Client: The target is an ANR family transcriptional regulator from Aeromonas.

Target sequence: MSIQNIKFNGERPNGYQALASRAAEFERQGLYTQASDMWAVAHTAAKNSQNKHWAQCRIDYCVMALQRNWKVAA

Starting nanobody sequence: DVQLVESGGGLVQPGGSLRLSCAASGFTIYSAIMGWFRQAPGKEREFIGTISVRRGRTWYAVSEKGRFTISRDNSKNTLYLQMNSLRPEDTAVYYCARAKPFTPGPEFDYWGQGTLVTVSS

Folding the sequences together gives this model.
Amino acid sequence: MSIQNIKFNGERPNGYQALASRAAEFERQGLYTQASDMWAVAHTAAKNSQNKHWAQCRIDYCVMALQRNWKVAA
Amino acid sequence: DVQLVESGGGLVQPGGSLRLSCAASGFTIYSAIMGWFRQAPGKEREFIGTISVRRGRTWYAVSEKGRFTISRDNSKNTLYLQMNSLRPEDTAVYYCARAKPFTPGPEFDYWGQGTLVTVSS
């Protein structure tokens, strides 16, 4: 989609804030695959570098959590 | 218990360098998103930058880019802030902090006591 998301950070249904809030909720539930996927969408939606970096940090965390979970199961 | 203890502050001449340390206990810094902040007298706390989990991706506030470097030593469970080309305007109490989980943006909920850096001739 070529349309820029709204410049406002926050309350738009598909803006960074909404996506990141959903991603954070998946993370809180321990649903790290779903959280990682949603943080990736939030990363794409982020307009400022601080939010983009935060989303990447959360992706990194979710990947780490999945790796630990996989090792424990094995 | 989670504890963060900053050290390495002191008096330094303009143009000098300092490396601040943040010793962590109660958690593994490899697995946490960590940040550095500072607060100059009479000013609001200012964000310096962050380091991510595992591979340690870093991000810096634009005004500090190029002079400050965040790193960590996982074997010592210690976070570092290397500060170069120091100016009197860098005089502040410096804090390390651990990011709060489950938030849509960067929020920090565990803080050290701070270490004072004074830059004066």
């Amino acid at each position: 989609m070529s349309i820029q998301n709204i410049k406002f950070n926050g309350e738009r249904p598909n803006g960074y804030q909404a996506l990141a809030s959903r991603a954070a909720e998946f993370e809180r539930q321990g649903l790290y695959t779903q959280a990682s996927d949603m943080w990736a969408v939030a990363h794409t939606a982020a307009k400022n570098s601080q939010n983009k970096h935060w989303a990447q940090c959360r992706i990194d965390y979710c990947v780490m959590a999945l790796q630990r979970n996989w090792k424990v199961a094995a | 218990d989670v504890q963060l203890v900053e050290s390495g502050g002191g008096l330094v001449q303009p143009g000098g360098s300092l490396r601040l340390s943040c010793a962590a206990s109660g958690f593994t810094i490899y697995s946490a998103i960590m940040g550095w902040f500072r607060q100059a007298p009479g000013k609001e706390r200012e964000f310096i930058g962050t380091i991510s989990v595992r591979r340690g991706r870093t991000w810096y506030a634009v005004s500090e880019k190029g002079r400050f470097t965040i790193s960590r030593d996982n074997s010592k469970n210690t976070l570092y802030l290397q500060m170069n080309s120091l100016r009197p305007e860098d005089t502040a109490v410096y804090y390390c902090a651990r990011a709060k989980p489950f938030t849509p943006g960067p929020e920090f909920d565990y803080w050290g006591q701070g270490t004072l850096v004074t830059v004066s001739s």

Consultant: Every structure and outcome here is a computed prediction, with no laboratory measurement behind it.

Client: Numbering each chain sequentially, the first step makes the binder mutations Arg54→Lys and Arg57→Lys in CDR2, and Thr103→Asp in CDR3. What happens?

Consultant: Arg54 touches target Met64 and hydrogen-bonds to Gln67, Arg57 meets target Gln56 and forms a salt bridge with Asp60, and Thr103 has a backbone hydrogen bond to target Trp54. The result is a predicted loss, with no reliable pose to show which mutation matters. The parent sequence, meaning the best design so far, changes only after a gain.

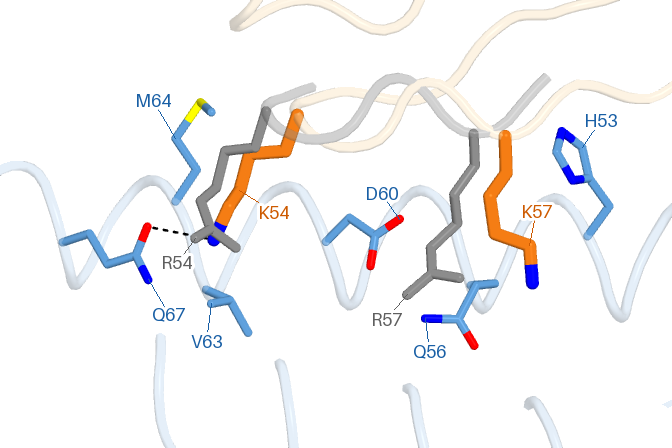
Arg54→Lys and Arg57→Lys near target Asp60, Met64 and Gln67, with old side chains gray, new ones orange and target residues blue. Here and below, any dashes link polar atoms that lie close in one sampled model; only those that persist from model to model count as bonds in the text.

Client: What about Ser52→Ile in CDR2?

Consultant: The serine rests against target Cys57 and hydrogen-bonds to Asp60. The modelled interface deteriorates sharply, leaving the binder's placement uncertain. A branched side chain may be too bulky here.

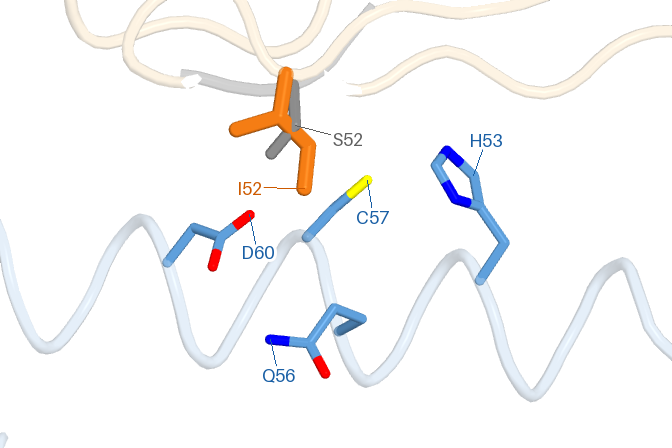
Ser52→Ile, overlaid on the parent's pose, beside target Cys57 and Asp60.

Client: And Ser31→Ile in CDR1?

Consultant: Ser31 lies against target Met64. This variant is predicted to bind more tightly and becomes the parent sequence. Isoleucine meets the same methionine, probably giving it a better hydrophobic partner than polar serine does.

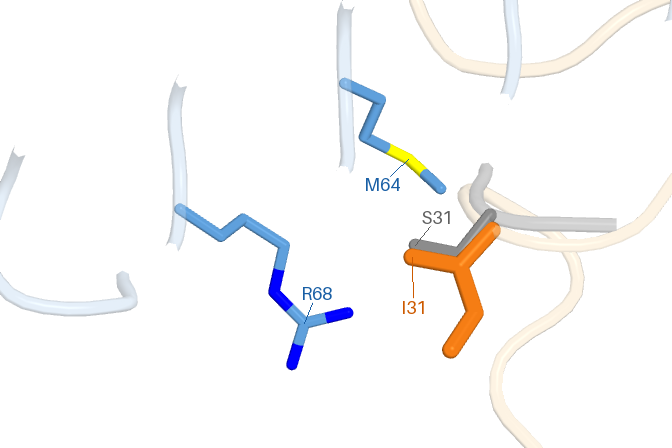
Ser31→Ile beside target Met64 and Arg68.

Client: Next come Ile31→Tyr, Ile33→Val and Ser52→Lys together.

Consultant: Ile31 contacts target Met64, its CDR1 neighbor Ile33 covers target Trp54, Cys57 and Arg58, and Ser52 bonds to target Asp60. The predicted loss is large, and no dependable pose emerges. Lysine may crowd position 52, as suspected for isoleucine, but this step cannot separate the mutations.

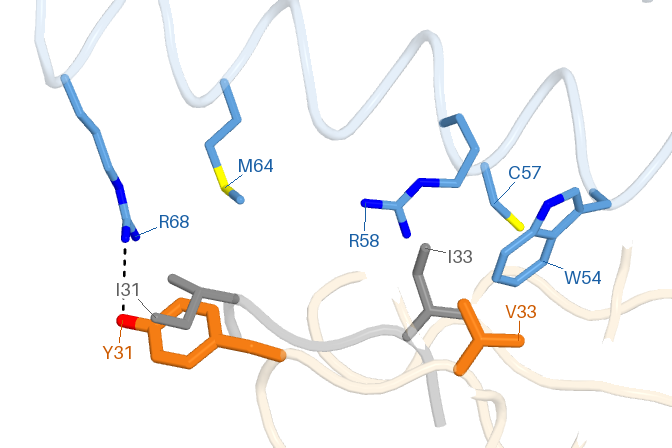
Ile33→Val and Ile31→Tyr with target Trp54, Cys57, Arg58 and Met64.

Client: How does Phe102→Leu in CDR3 fare?

Consultant: The phenyl ring lies along target Glu27 and Arg28. With leucine, the nanobody is predicted to bind more weakly. Both contacts remain, so perhaps a flat ring fits those long side chains better than a branched one.

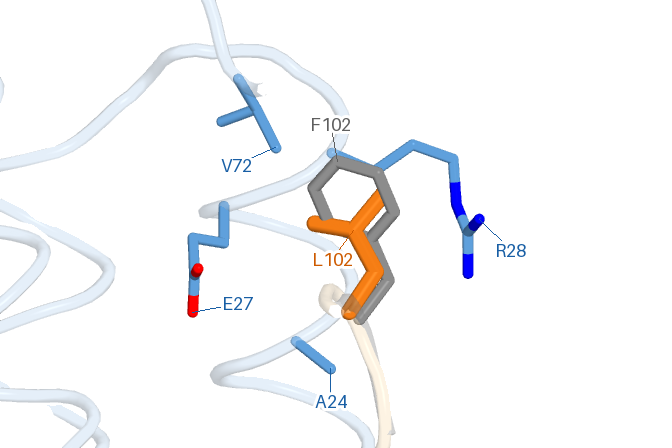
Phe102→Leu near target Ala24, Glu27 and Arg28.

Client: Suppose CDR3 takes Pro101→Trp, Phe102→Gln and Pro104→Phe.

Consultant: Pro101 grazes target Arg58, and Phe102 meets target Glu27 and Arg28. Pro104 nestles against target Gln17 and Ala20, with backbone hydrogen bonds to Tyr16 and Trp54. The modelled interface deteriorates greatly, and the new contacts cannot be assigned. Replacing the prolines could loosen the loop, though added bulk or the missing ring at 102 may also matter.

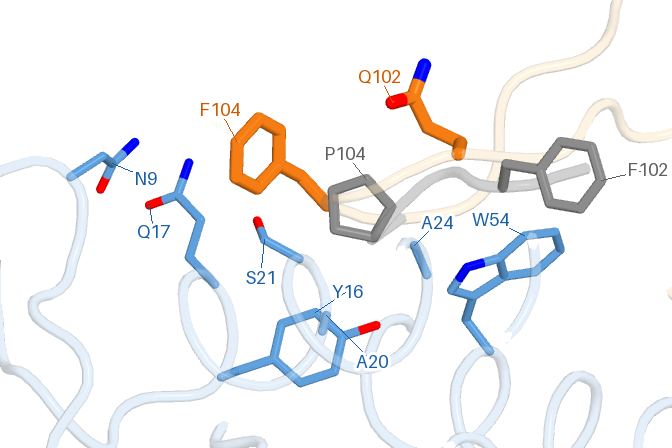
Pro104→Phe and Phe102→Gln with target Tyr16, Gln17, Ala20 and Trp54.

Client: What does Arg57→Tyr do?

Consultant: The arginine leans on target Gln56 and pairs with negatively charged Asp60. Replacing it brings a large predicted loss. No trustworthy pose results, but neutral tyrosine cannot form that salt bridge, which is a likely cause.

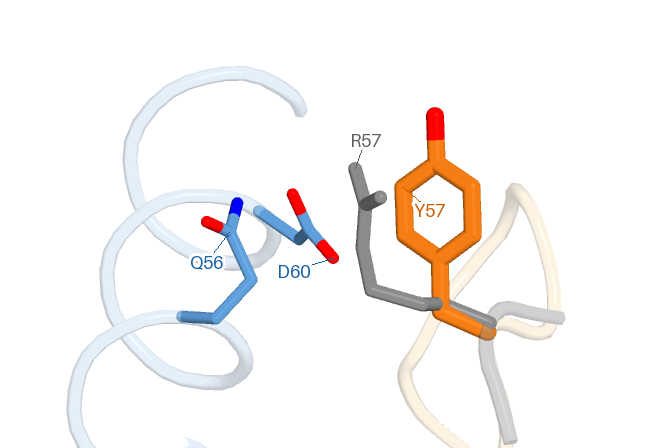
Arg57→Tyr beside target Gln56 and Asp60.

Client: And Val53→Asn with Phe102→Asp and Thr103→Tyr?

Consultant: Val53, in CDR2, sits among target Asp60, Tyr61 and Met64. Phe102 contacts target Glu27 and Arg28, while Thr103 bonds to target Trp54. This design is predicted to bind far more weakly and has no clear placement. Losing hydrophobic packing or putting an acid near Glu27 could contribute, though neither is isolated.

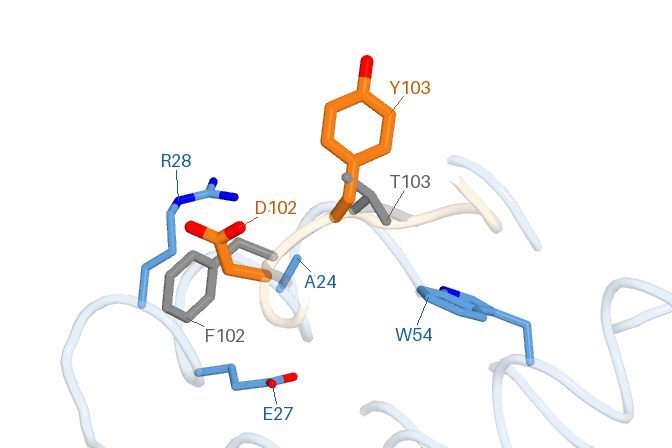
Phe102→Asp and Thr103→Tyr near target Glu27, Arg28 and Trp54.

Client: What follows from Ile33→Met, Trp59→Thr and Thr103→Trp?

Consultant: Ile33 touches target Trp54, Cys57 and Arg58, Trp59 in CDR2 rests on target His53, and Thr103 has its backbone bond to target Trp54. There is a large predicted loss. The side chains all change shape, and without a credible pose the cause stays open.

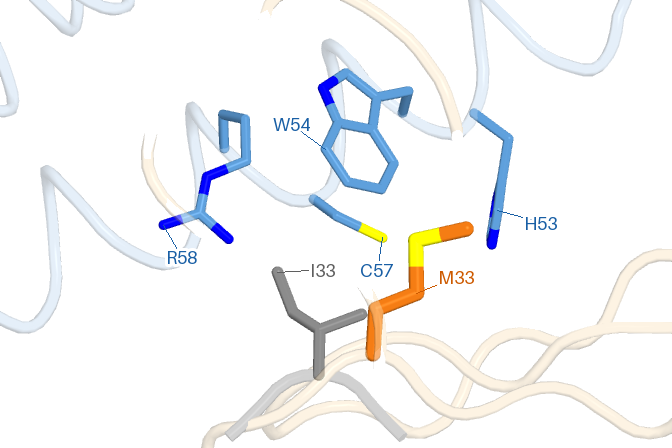
Ile33→Met beside target Trp54, Cys57 and Arg58.

Client: How about Trp59→His alone?

Consultant: Trp59's partner is target His53. The modelled interface deteriorates. Histidine keeps that contact and reaches target Ser49, but may pack less effectively than tryptophan's broad indole ring.

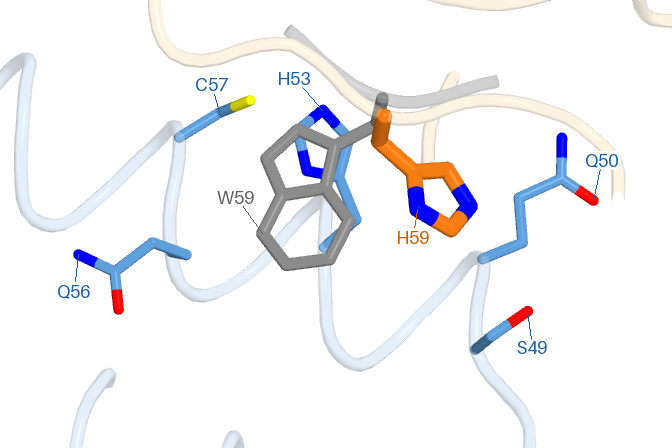
Trp59→His near target Ser49, Gln50 and His53.

Client: And Phe102→His?

Consultant: This replaces the ring against target Glu27 and Arg28. Predicted binding is about unchanged, so the parent sequence keeps phenylalanine. Histidine touches both residues and target Tyr61, adding a hydrogen bond to Glu27 and a backbone one to Arg28. Meanwhile, binder Pro104 loses target Gln17, and binder Gly105 loses its backbone bond to target Trp54. These changes may cancel out, and the result fits a preference for a flat ring.

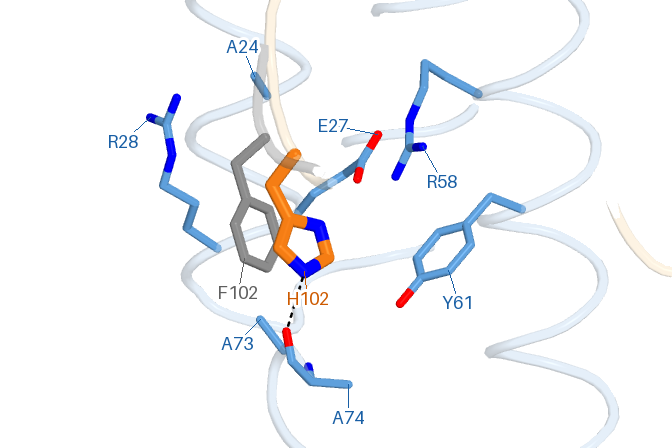
Phe102→His with target Glu27, Arg28 and Tyr61.

Client: What if CDR2 takes Thr50→Ile, Val53→Tyr and Arg54→Gln?

Consultant: Thr50 hydrogen-bonds to target His53, Val53 contacts target Asp60, Tyr61 and Met64, and Arg54 reaches target Met64 and Gln67. The nanobody is predicted to bind much more weakly, with its position unresolved. Tyrosine might overfill valine's space, but the other mutations could equally be responsible.

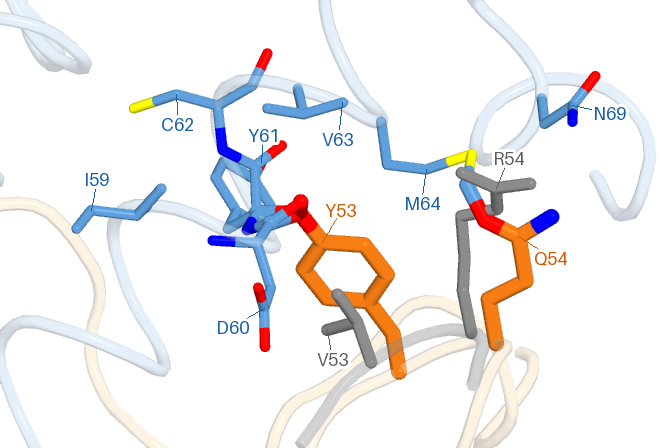
Val53→Tyr and Arg54→Gln near target Asp60, Tyr61 and Met64.

Client: What comes of Ala99→Gly in CDR3?

Consultant: Alanine sits against target Trp54. The modelled interface holds roughly level, and the mutation is not kept. Glycine only brushes Trp54, binder Pro104 loses its backbone bond to that residue, and binder Pro106 loses target Gln50. The contacts don't explain why this costs so little.

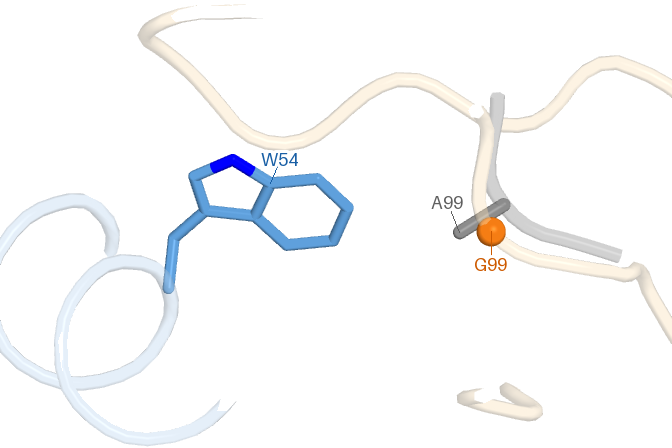
Ala99→Gly beside target Trp54.

Client: And Trp59→Arg?

Consultant: Here the indole against target His53 is exchanged again, and the outcome is a predicted loss. Arginine touches target Gln50 and His53, and binder Ser52 regains target Cys57, while binder Gly105 loses its backbone bond to target Trp54. As with histidine, reaching His53 seems a poor substitute for a large aromatic surface.

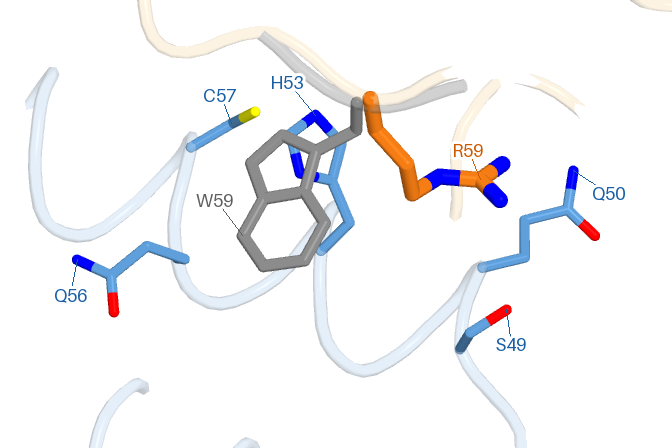
Trp59→Arg near target Gln50 and His53.

Client: How does Ala32→Pro in CDR1 turn out?

Consultant: Ala32 has no consistent contact with the target. The variant is predicted to bind more weakly. Proline has none either, so any effect is probably indirect, perhaps through constraining the backbone between binder Ile31 and Ile33.

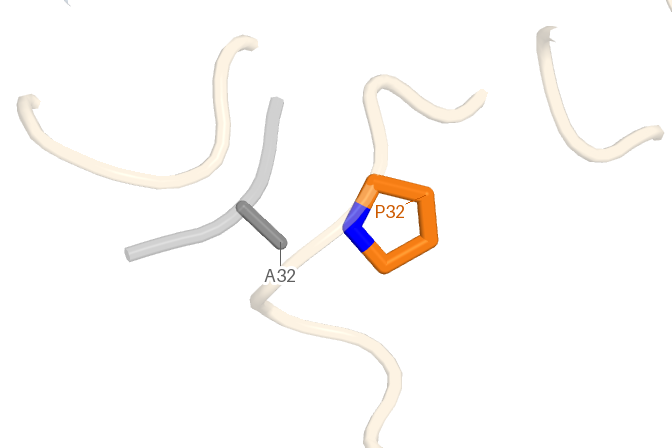
Ala32→Pro, with no target residue near enough to draw.

Client: The next step combines Ser52→Gly with Gly105→Glu and Phe108→Tyr in CDR3.

Consultant: Ser52 hydrogen-bonds to target Asp60, Gly105 has a backbone bond to target Trp54, and Phe108 makes no lasting target contact. The modelled interface improves, and all three mutations enter the parent sequence. Those bonds go, but Glu105 touches and hydrogen-bonds to target Asn51. Gly52 skims target Cys57, and Tyr108 still lacks a steady partner. Binder Arg57 now also presses against target Asp60, while binder Thr50 loses its hydrogen bond to target His53. The Asn51 bond or the extra room at 52 could explain the gain, but neither is tested alone.

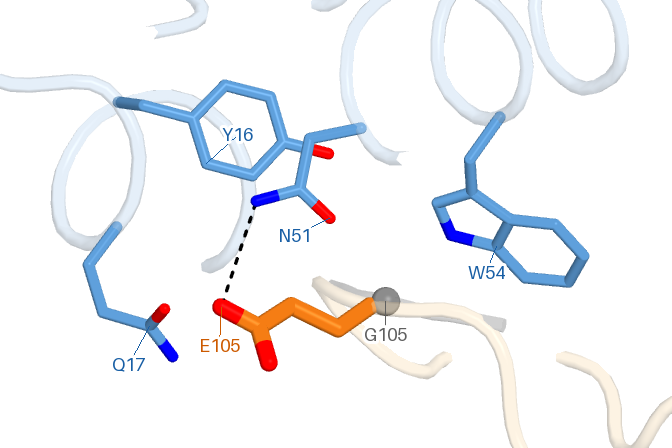
Gly105→Glu with target Tyr16, Gln17, Asn51 and Trp54.

Client: What about Thr103→Gly?

Consultant: Threonine has the backbone hydrogen bond to target Trp54. A large predicted loss follows. That bond survives, and binder Pro101 gains a backbone bond to target Arg58, but binder Pro104 loses target Gln17 and Glu105 parts from target Asn51. Threonine probably supports a loop shape that flexible glycine cannot hold.

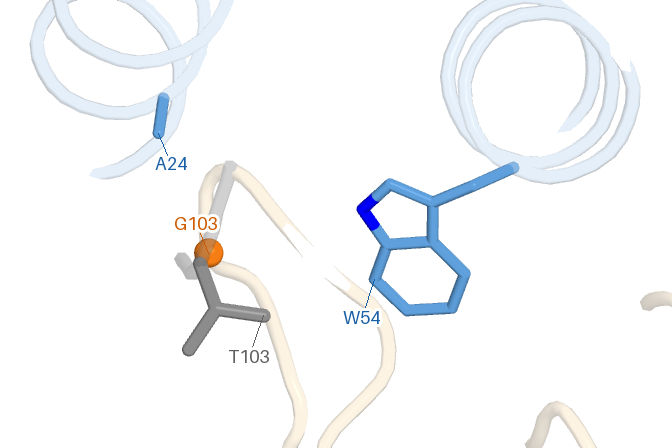
Thr103→Gly near target Ala24 and Trp54.

Client: And Ile33→Val by itself?

Consultant: Ile33 covers target Trp54, Cys57 and Arg58. Shortening it gives a predicted gain, and valine is kept. It retains Trp54 and Cys57 but gives up Arg58. Binder Tyr30 now reaches target Met64, and binder Arg57 adds a backbone bond to target His53, while binder Thr50 and Val53 lose target His53 and Met64, respectively. The smaller side chain may let the loops settle more favorably. This mutation also appeared in a combination with a large predicted loss, so a combined result need not describe each member.

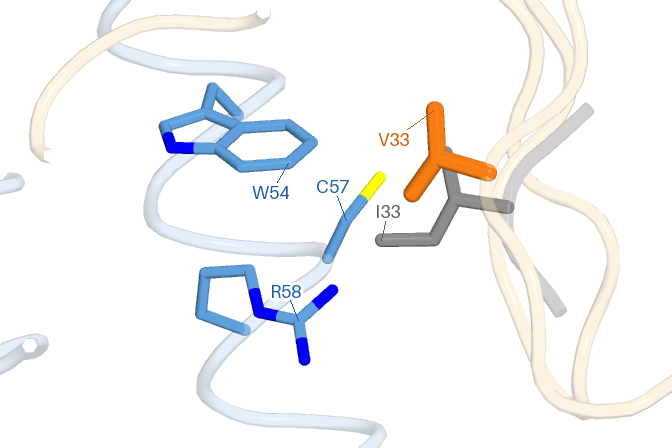
Ile33→Val beside target Trp54, Cys57 and Arg58.

Client: Which design is best overall?

Consultant: The one carrying Ser31→Ile, Ile33→Val, Ser52→Gly, Gly105→Glu and Phe108→Tyr. It shows a large predicted gain over the start, with moderate confidence in its modelled interface.

Final sequence: DVQLVESGGGLVQPGGSLRLSCAASGFTIYIAVMGWFRQAPGKEREFIGTIGVRRGRTWYAVSEKGRFTISRDNSKNTLYLQMNSLRPEDTAVYYCARAKPFTPEPEYDYWGQGTLVTVSS

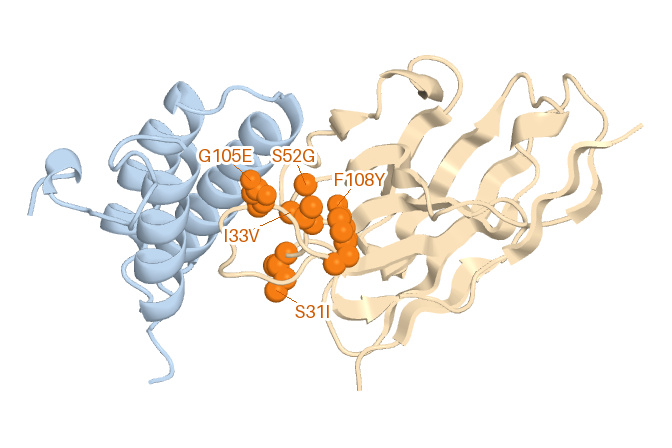
The final complex, with the target pale blue, the binder pale orange and side chains that differ from the start as orange spheres.

Client: So what does this target want from a binder?

Consultant: The predictions favor close packing against its helices, supported by a few polar contacts. In CDR1, that means hydrophobic Ile31 against target Met64 and compact Val33 against target Trp54 and Cys57. In CDR2, they favor a very small residue at 52, Arg57 paired with target Asp60, and broad, aromatic Trp59 over target His53. Binder Val53 and Arg54 cover target Asp60, Tyr61 and Met64, although neither is varied alone.

In CDR3, they favor a flat ring at 102 against target Glu27 and Arg28, and a Thr103–Pro104 segment making backbone bonds to target Trp54 and Tyr16. Glu105 adds a bond to target Asn51, though its separate value is unknown.

The predictions argue against bulk at binder position 52, losing the charge at 57, replacing the indole at 59, proline at 32, leucine at 102 and glycine at 103.